# Changes to a nanobody against a Halorubrum SCP domain protein

A single tryptophan, on a strand beside helices rich in glutamate, distinguishes this site on the SCP domain-containing protein of Halorubrum sp. 48-1-W. All structures and binding changes described here are computed predictions, not laboratory measurements.

Target: MTASVGAVMNRRSALVVGATALAGCLAEADRGHQPREAEAEAHELINDARTEAGVAPVDVTDALTSAAREHSRDMLAREYYSHTTPEGDDASDRAGCSAGEILHRGEAGRMKNEGGDGVWYTYRPEELAGYVVEGWTLSSRHREILEAPRWQGVGVGVAIGDDDRFFATAVFC

Starting nanobody: QVQLVESGGGLVQVGGSLRLSCVVSGSIFSTKRMGWYRQAPGKRREMVADITHRGRTYYAGSVKGRFTISRDNAKKTSYLQMNNVKPEDTGVYYCRLGYIKEYWGQGTQVTVSS

Computed backbone of the complex, before any changes:
Amino acid sequence: MTASVGAVMNRRSALVVGATALAGCLAEADRGHQPREAEAEAHELINDARTEAGVAPVDVTDALTSAAREHSRDMLAREYYSHTTPEGDDASDRAGCSAGEILHRGEAGRMKNEGGDGVWYTYRPEELAGYVVEGWTLSSRHREILEAPRWQGVGVGVAIGDDDRFFATAVFC
Amino acid sequence: QVQLVESGGGLVQVGGSLRLSCVVSGSIFSTKRMGWYRQAPGKRREMVADITHRGRTYYAGSVKGRFTISRDNAKKTSYLQMNNVKPEDTGVYYCRLGYIKEYWGQGTQVTVSS
Repeated sequence: MTASVGAVMNRRSALVVGATALAGCLAEADRGHQPREAEAEAHELINDARTEAGVAPVDVTDALTSAAREHSRDMLAREYYSHTTPEGDDASDRAGCSAGEILHRGEAGRMKNEGGDGVWYTYRPEELAGYVVEGWTLSSRHREILEAPRWQGVGVGVAIGDDDRFFATAVFC
Repeated sequence: QVQLVESGGGLVQVGGSLRLSCVVSGSIFSTKRMGWYRQAPGKRREMVADITHRGRTYYAGSVKGRFTISRDNAKKTSYLQMNNVKPEDTGVYYCRLGYIKEYWGQGTQVTVSS
């Protein structure tokens, strides 16, 4: 089965981040978004999760990275959240292979844990990547794709807007 | 069935040391943020220390320089080393797992006596 199931993103989309200690420790210069570093961190975390599941790591490819970035940027620019573009193109069309795809959206400058008493910023790339990959592993459908043994490669694309909205895409082949 | 089990609590004299442990089962550990929180009677639960999946640490001002959080991914365990403890450190200490979904332990009592 091609992993074409779109993510239901209700739990991820309205995040508020503001751990008092984190807010007090972050200089305004440190609030700059670093989507390229978040992409690299997410790749490492994807492989950490795969290793813990007993499956082989996946290598980054330029083609899959370009496909993932293109989709994240398109979702941000045209304000939709779907595996399929408004024109009907899916992950396999973008990647040029029988691809699996997982998506995440949220607010990069704000994060609030589910039901908890802590609030964290996601400005640091490792924290954004941790948040995104955790979202993928919490969903059985996303986790199944992320941990599928058949993949050889991956690309991660993160797009972050001026309003701190972000979209993240991982494409596997 | 994610479970977090704290241990290492107990009675400790002012100025003494204590090491708390939190063992996690039923969840991936290496990709997740860990934290330690505490609650004194009649007060709200407060953050004590926090550690990201990559080992970056954060501390409440009241414990900075005295407490150290660490993690061992192979053992799925987080530690809180409490040095030079003070009476205000008395409370129930809870460990926490997750960036998004919070998993909490049942807590371990720390009592600082003079």

Numbering is sequential along each chain. Changes are always in the nanobody, and each variant is compared with the reference, the best design up to that point.

## R56E and I100H

In CDR2, R56 lies against the like-charged target R124. In CDR3, I100 touches target Y131, E134 and L138, and its backbone hydrogen-bonds to E134. The variant is expected to be a much weaker binder. It has no reliable placement, so neither change can be singled out.

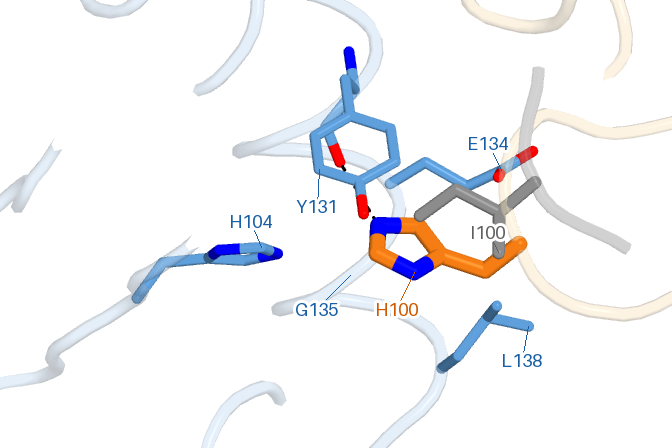
I100H near target Y131, E134 and L138, with the old side chain gray, the new one orange and target residues blue. These views use one predicted model apiece and draw its polar contacts as dashes; the description keeps to bonds found in a majority of the models.

## Y99N and I100E

CDR3 residue Y99 covers target E127, G130 and Y131 and, like I100, bonds to E134 through its backbone. Much weaker binding is expected, and the model cannot settle on a complex. Losing nonpolar surface and bringing a carboxylate near E134 are plausible causes.

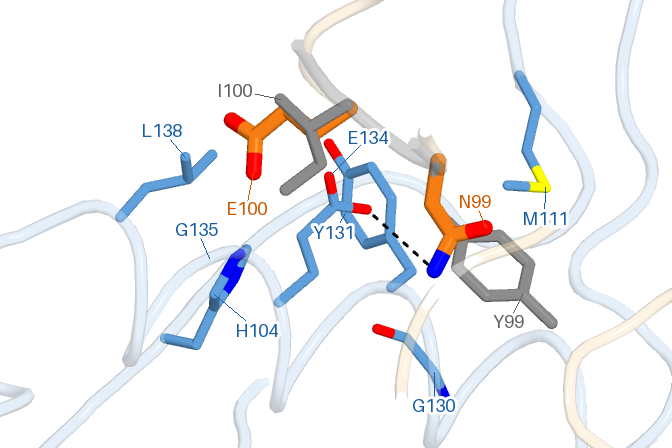
Y99N and I100E near target G130, Y131 and E134.

## S30N and G98Q

S30 in CDR1 only grazes target D48 and E52, as G98 in CDR3 does E134. The prediction is a far weaker binder with no dependable pose. These slight contacts do not explain it, although the loop may need glycine's small size or flexibility.

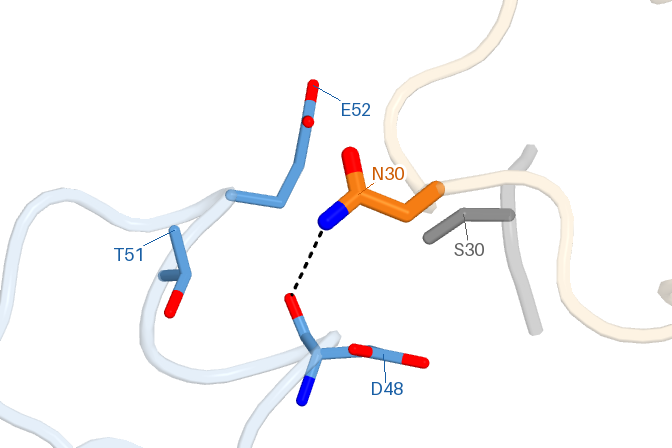
S30N near target D48, T51 and E52.

## I100Y and E102W

I100 rests on the target's Y131–L138 helix, while E102, also in CDR3, has no lasting contact. This variant is expected to be a much stronger binder and becomes the reference.

Y100 keeps the E134 bond, touches target E114, Y131, E134 and G135, and adds a backbone-to-backbone hydrogen bond with E114. W102 lies against target N113, G118 and W120. Nanobody K101 also reaches E114, and T31 reaches D48. The rings probably help by extending the interface onto the neighboring loop and strand, though their shares cannot be separated.

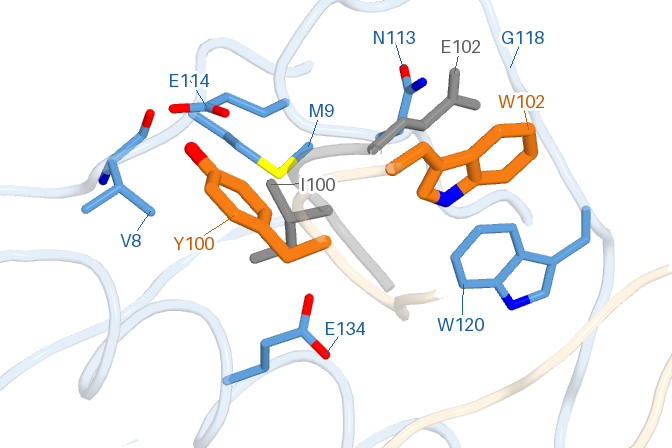
I100Y and E102W near target N113, E114, G118, W120 and E134.

## G98R and Y103W

G98 brushes target E134, and Y103 in CDR3 brushes L138. A much weaker binder is expected, with no credible docking. Even a charge complementary to E134 brings no evident benefit, perhaps because position 98 lacks room.

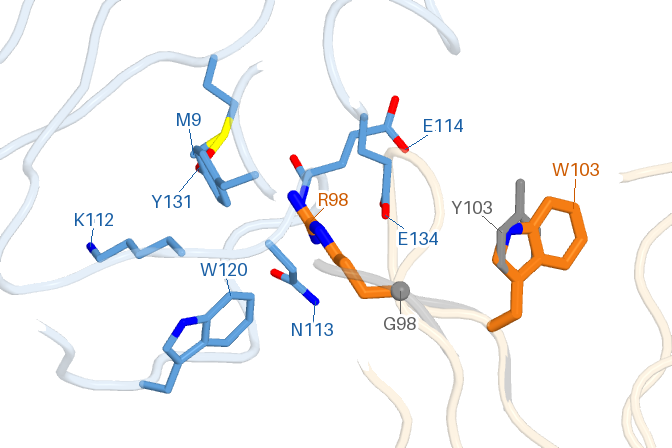
G98R and Y103W, overlaid on the reference pose, near target E114, W120 and E134.

## Y100I and W102D

Y100 and W102 link CDR3 to the target loop around E114. Replacing both is expected to weaken binding greatly. I100 returns to Y131, E134 and L138, D102 finds no stable partner, and K101 loses E114. This near-reversal supports the value of the extended interface.

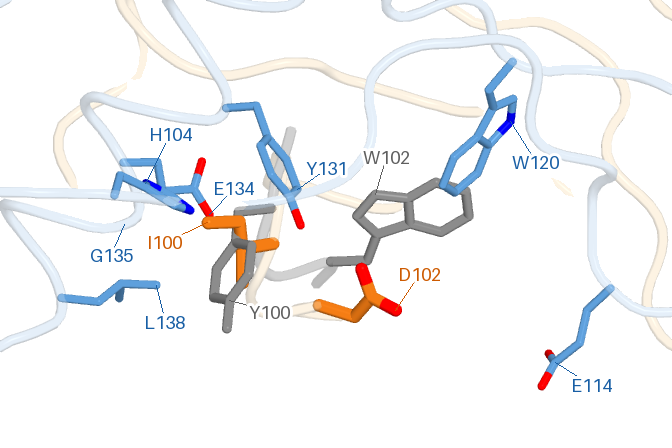
Y100I and W102D near target E114, W120, Y131 and E134.

## R33L and Y99L

R33 in CDR1 touches target W120 and forms a salt bridge with E127, while Y99 spans W120, E127, G130 and Y131. The variant is expected to be a far weaker binder. The pose moves, L33 only skims E127, and positions 33, 99 and 102 all lose W120. Leucine keeps the helix contacts at 99 but may be too short to bridge to the strand.

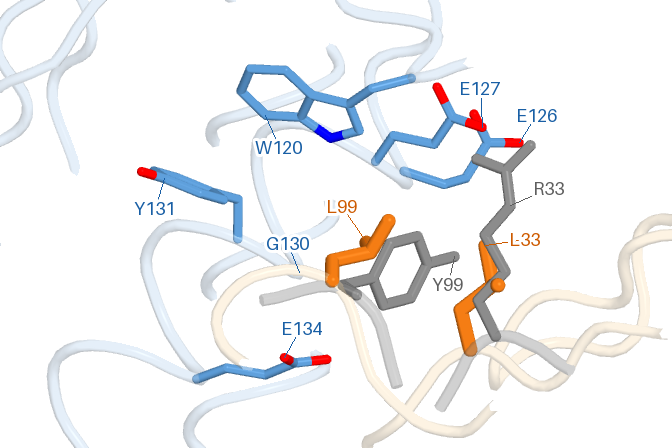
R33L and Y99L near target W120, E127 and Y131.

## R56Y and G98D

In the reference, R56 touches target R124 and forms a salt bridge with E126, and G98 sits at the edge of E134. Predicted binding is much weaker, and the complex is uncertain. Aspartate could crowd or repel E134, but the lost salt bridge may also matter.

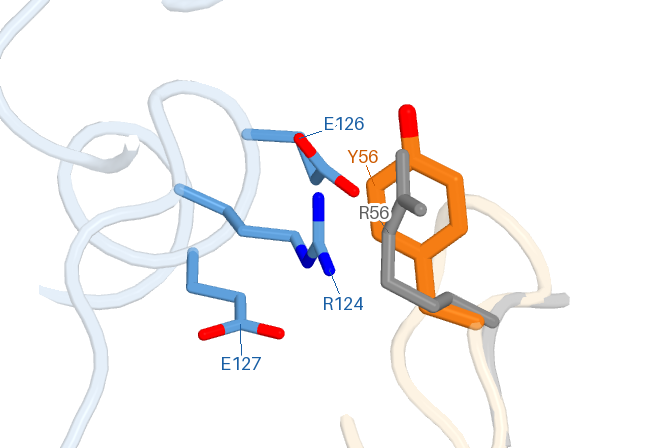
R56Y, overlaid on the reference pose, near target R124, E126 and E127.

## K32L and Y100I

K32 in CDR1 forms a salt bridge with target E134, and Y100 bonds to the E114 backbone. The expectation is a weaker binder. L32 touches E134 without pairing charges, and I100 no longer reaches E114. W102 thus seems unable to make up for both changes.

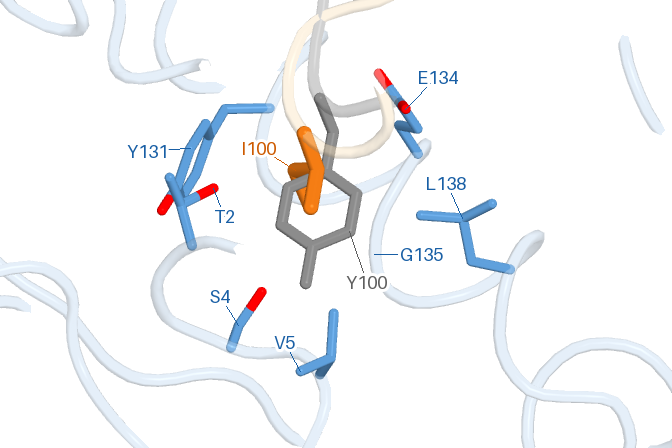
Y100I near target Y131, E134, G135 and L138.

## R54Q and Y100E

R54 in CDR2 forms salt bridges with target E41 and E44, while Y100 lies between E114 and E134. This variant is expected to bind far more weakly and has no trustworthy pose. Removing a positive charge and adding a negative one probably suits this acidic surface poorly.

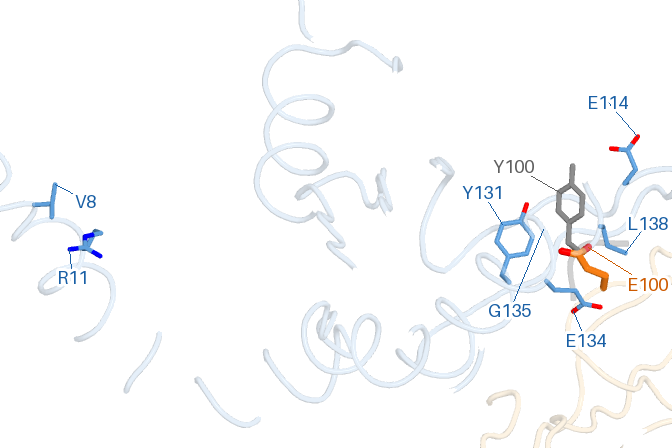
Y100E near target E114, Y131 and E134.

## Y100K and K101L

Both Y100 and K101 touch target E114, and K101 also meets L138. Weaker binding is expected. K100 hydrogen-bonds to target H104 and both backbone bonds to E134 survive, but neither position retains E114, and W102 loses G118. A looser hold on that loop is the likely cost.

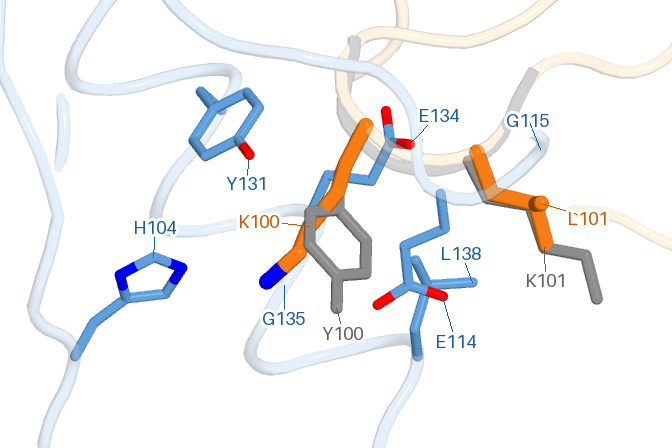
Y100K and K101L near target H104, E114, E134 and L138.

## I28L and R54Q

I28 in CDR1 rests against target E52, and R54 pairs with E41 and E44. The pair of changes gives what is expected to be a weaker binder. L28 keeps E52, while Q54 offers hydrogen bonds in place of salt bridges. The pose shifts, bringing nanobody R56 to E41 and taking T31 off L45. Neutral glutamine probably anchors these acids less firmly.

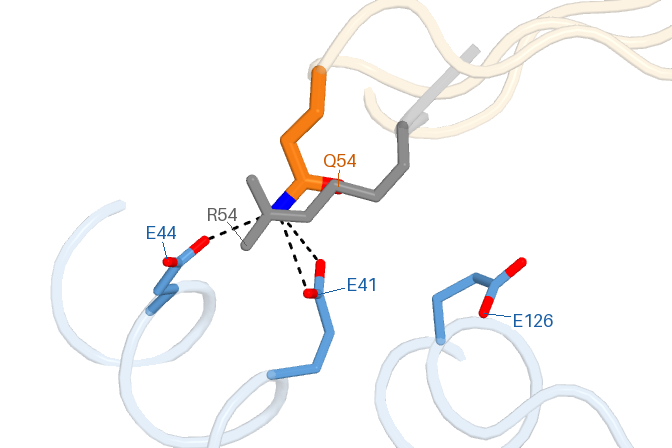
R54Q near target E41, E44 and E126.

## K32Q and R33A

K32 forms a salt bridge with target E134, and R33 forms one with E127 while touching W120. The variant is expected to be a stronger binder and is the new reference.

Q32 only grazes E134, and A33 keeps W120. Lost salt bridges do not explain a gain, although alanine may leave more room around W120. With that bridge dispensable here, the earlier R33L and Y99L result more likely reflects leucine's fit at one or both positions.

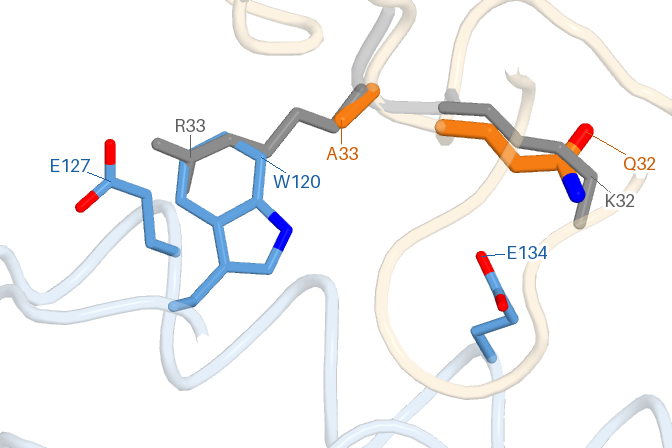
K32Q and R33A near target W120, E127 and E134.

## Y100W and W102E

Y100 now touches target H104 as well as E114 and the helix, and W102 covers N113, G118 and W120. A far weaker binder is expected. W100 hydrogen-bonds to the Y131 backbone but loses the bonds to E114 and E134, while E102 merely brushes L138. Extra bulk at 100 apparently cannot replace the lost loop contacts.

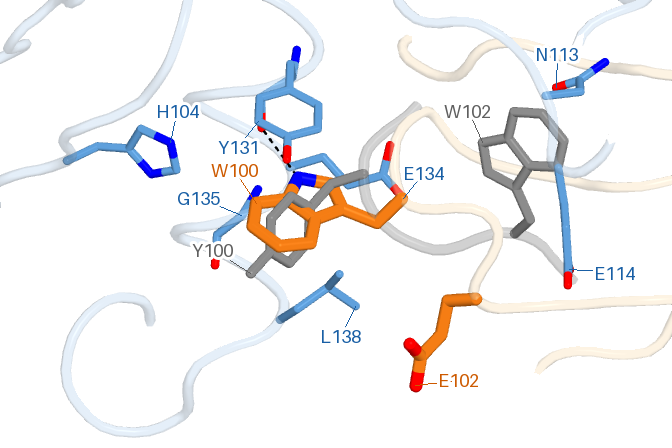
Y100W and W102E near target N113, E114, Y131 and E134.

## M34I and T52K

M34 in CDR1 makes no persistent contact, whereas T52 in CDR2 hydrogen-bonds to target E126 and touches E127. The variant is expected to be a comparable binder, and the reference stays. I34 remains uninvolved, and K52 keeps only E127. A new backbone bond from Y99 to target W120 may offset the lost hydrogen bond.

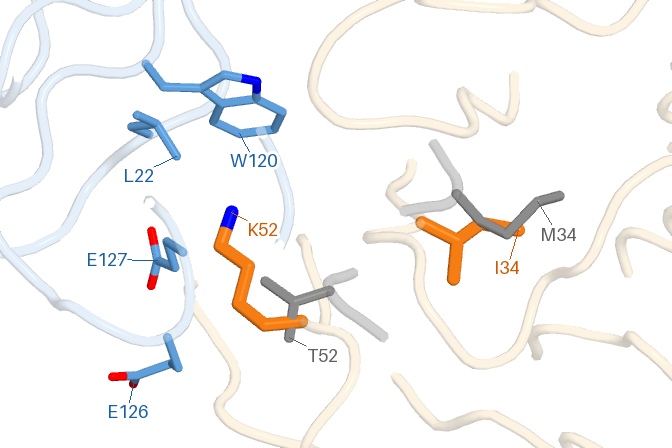
M34I and T52K, with target W120, E126 and E127.

## G98I and Y99L

G98 lightly touches target W120 and E134, next to Y99 on the helix and strand. Binding is expected to be much weaker, and no convincing complex emerges. Every G98 replacement shares this outcome, suggesting a steric or backbone constraint, though each comes with another change.

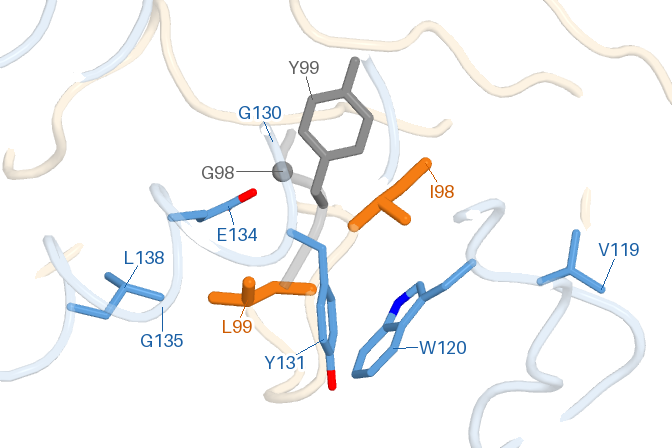
G98I and Y99L near target W120, G130, Y131 and E134.

## Y99H and Y100F

Y99 reaches from target W120 to Y131, and Y100 bonds to E114 and E134. This variant is expected to be a much weaker binder. H99 retains only G130 and E134, F100 loses E114, and the shifted pose separates nanobody Y58 from target E127. Aromatic character alone seems insufficient, so tyrosine's length or hydroxyl may matter.

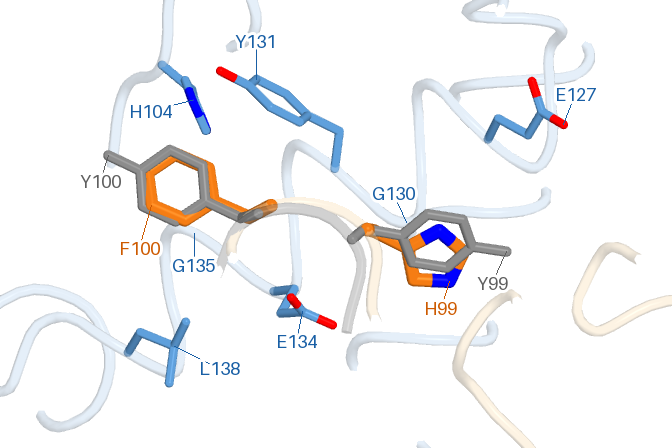
Y99H and Y100F near target E127, G130, Y131 and E134.

## The resulting design

The best design carries K32Q, R33A, I100Y and E102W. It has a confidently modelled interface and is expected to be a much stronger binder than the starting nanobody.

Final nanobody: QVQLVESGGGLVQVGGSLRLSCVVSGSIFSTQAMGWYRQAPGKRREMVADITHRGRTYYAGSVKGRFTISRDNAKKTSYLQMNNVKPEDTGVYYCRLGYYKWYWGQGTQVTVSS

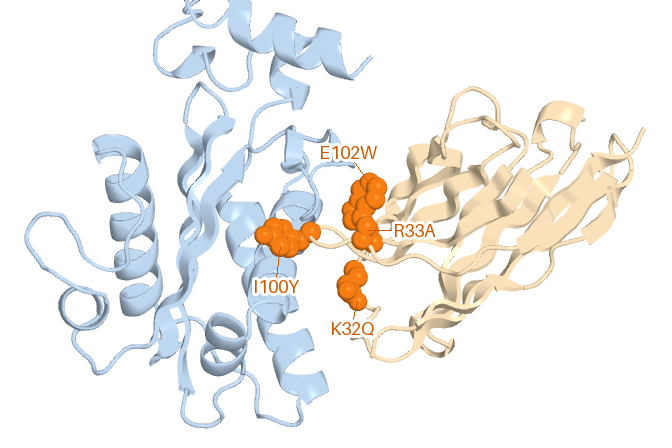
The final complex, with the target pale blue, the nanobody pale orange and changed side chains as orange spheres.

## What the target wants

The predictions favor a CDR3 whose backbone at 99–101 hydrogen-bonds to target E134. They favor tyrosine at 99 to span W120 and the helix, tyrosine at 100 and lysine at 101 to engage E114, and tryptophan at 102 to cover N113, G118 and W120. Elsewhere they favor arginine at 54 for target E41 and E44, and a small residue at 33 paired with glutamine at 32. Position 52 appears tolerant.

They disfavor replacing G98 or Y99, placing acids at 100 or 102, and giving up the E114 loop. Because changes come in pairs, these preferences are inferences, but on this acidic target a close fit appears to count for more than accumulating salt bridges.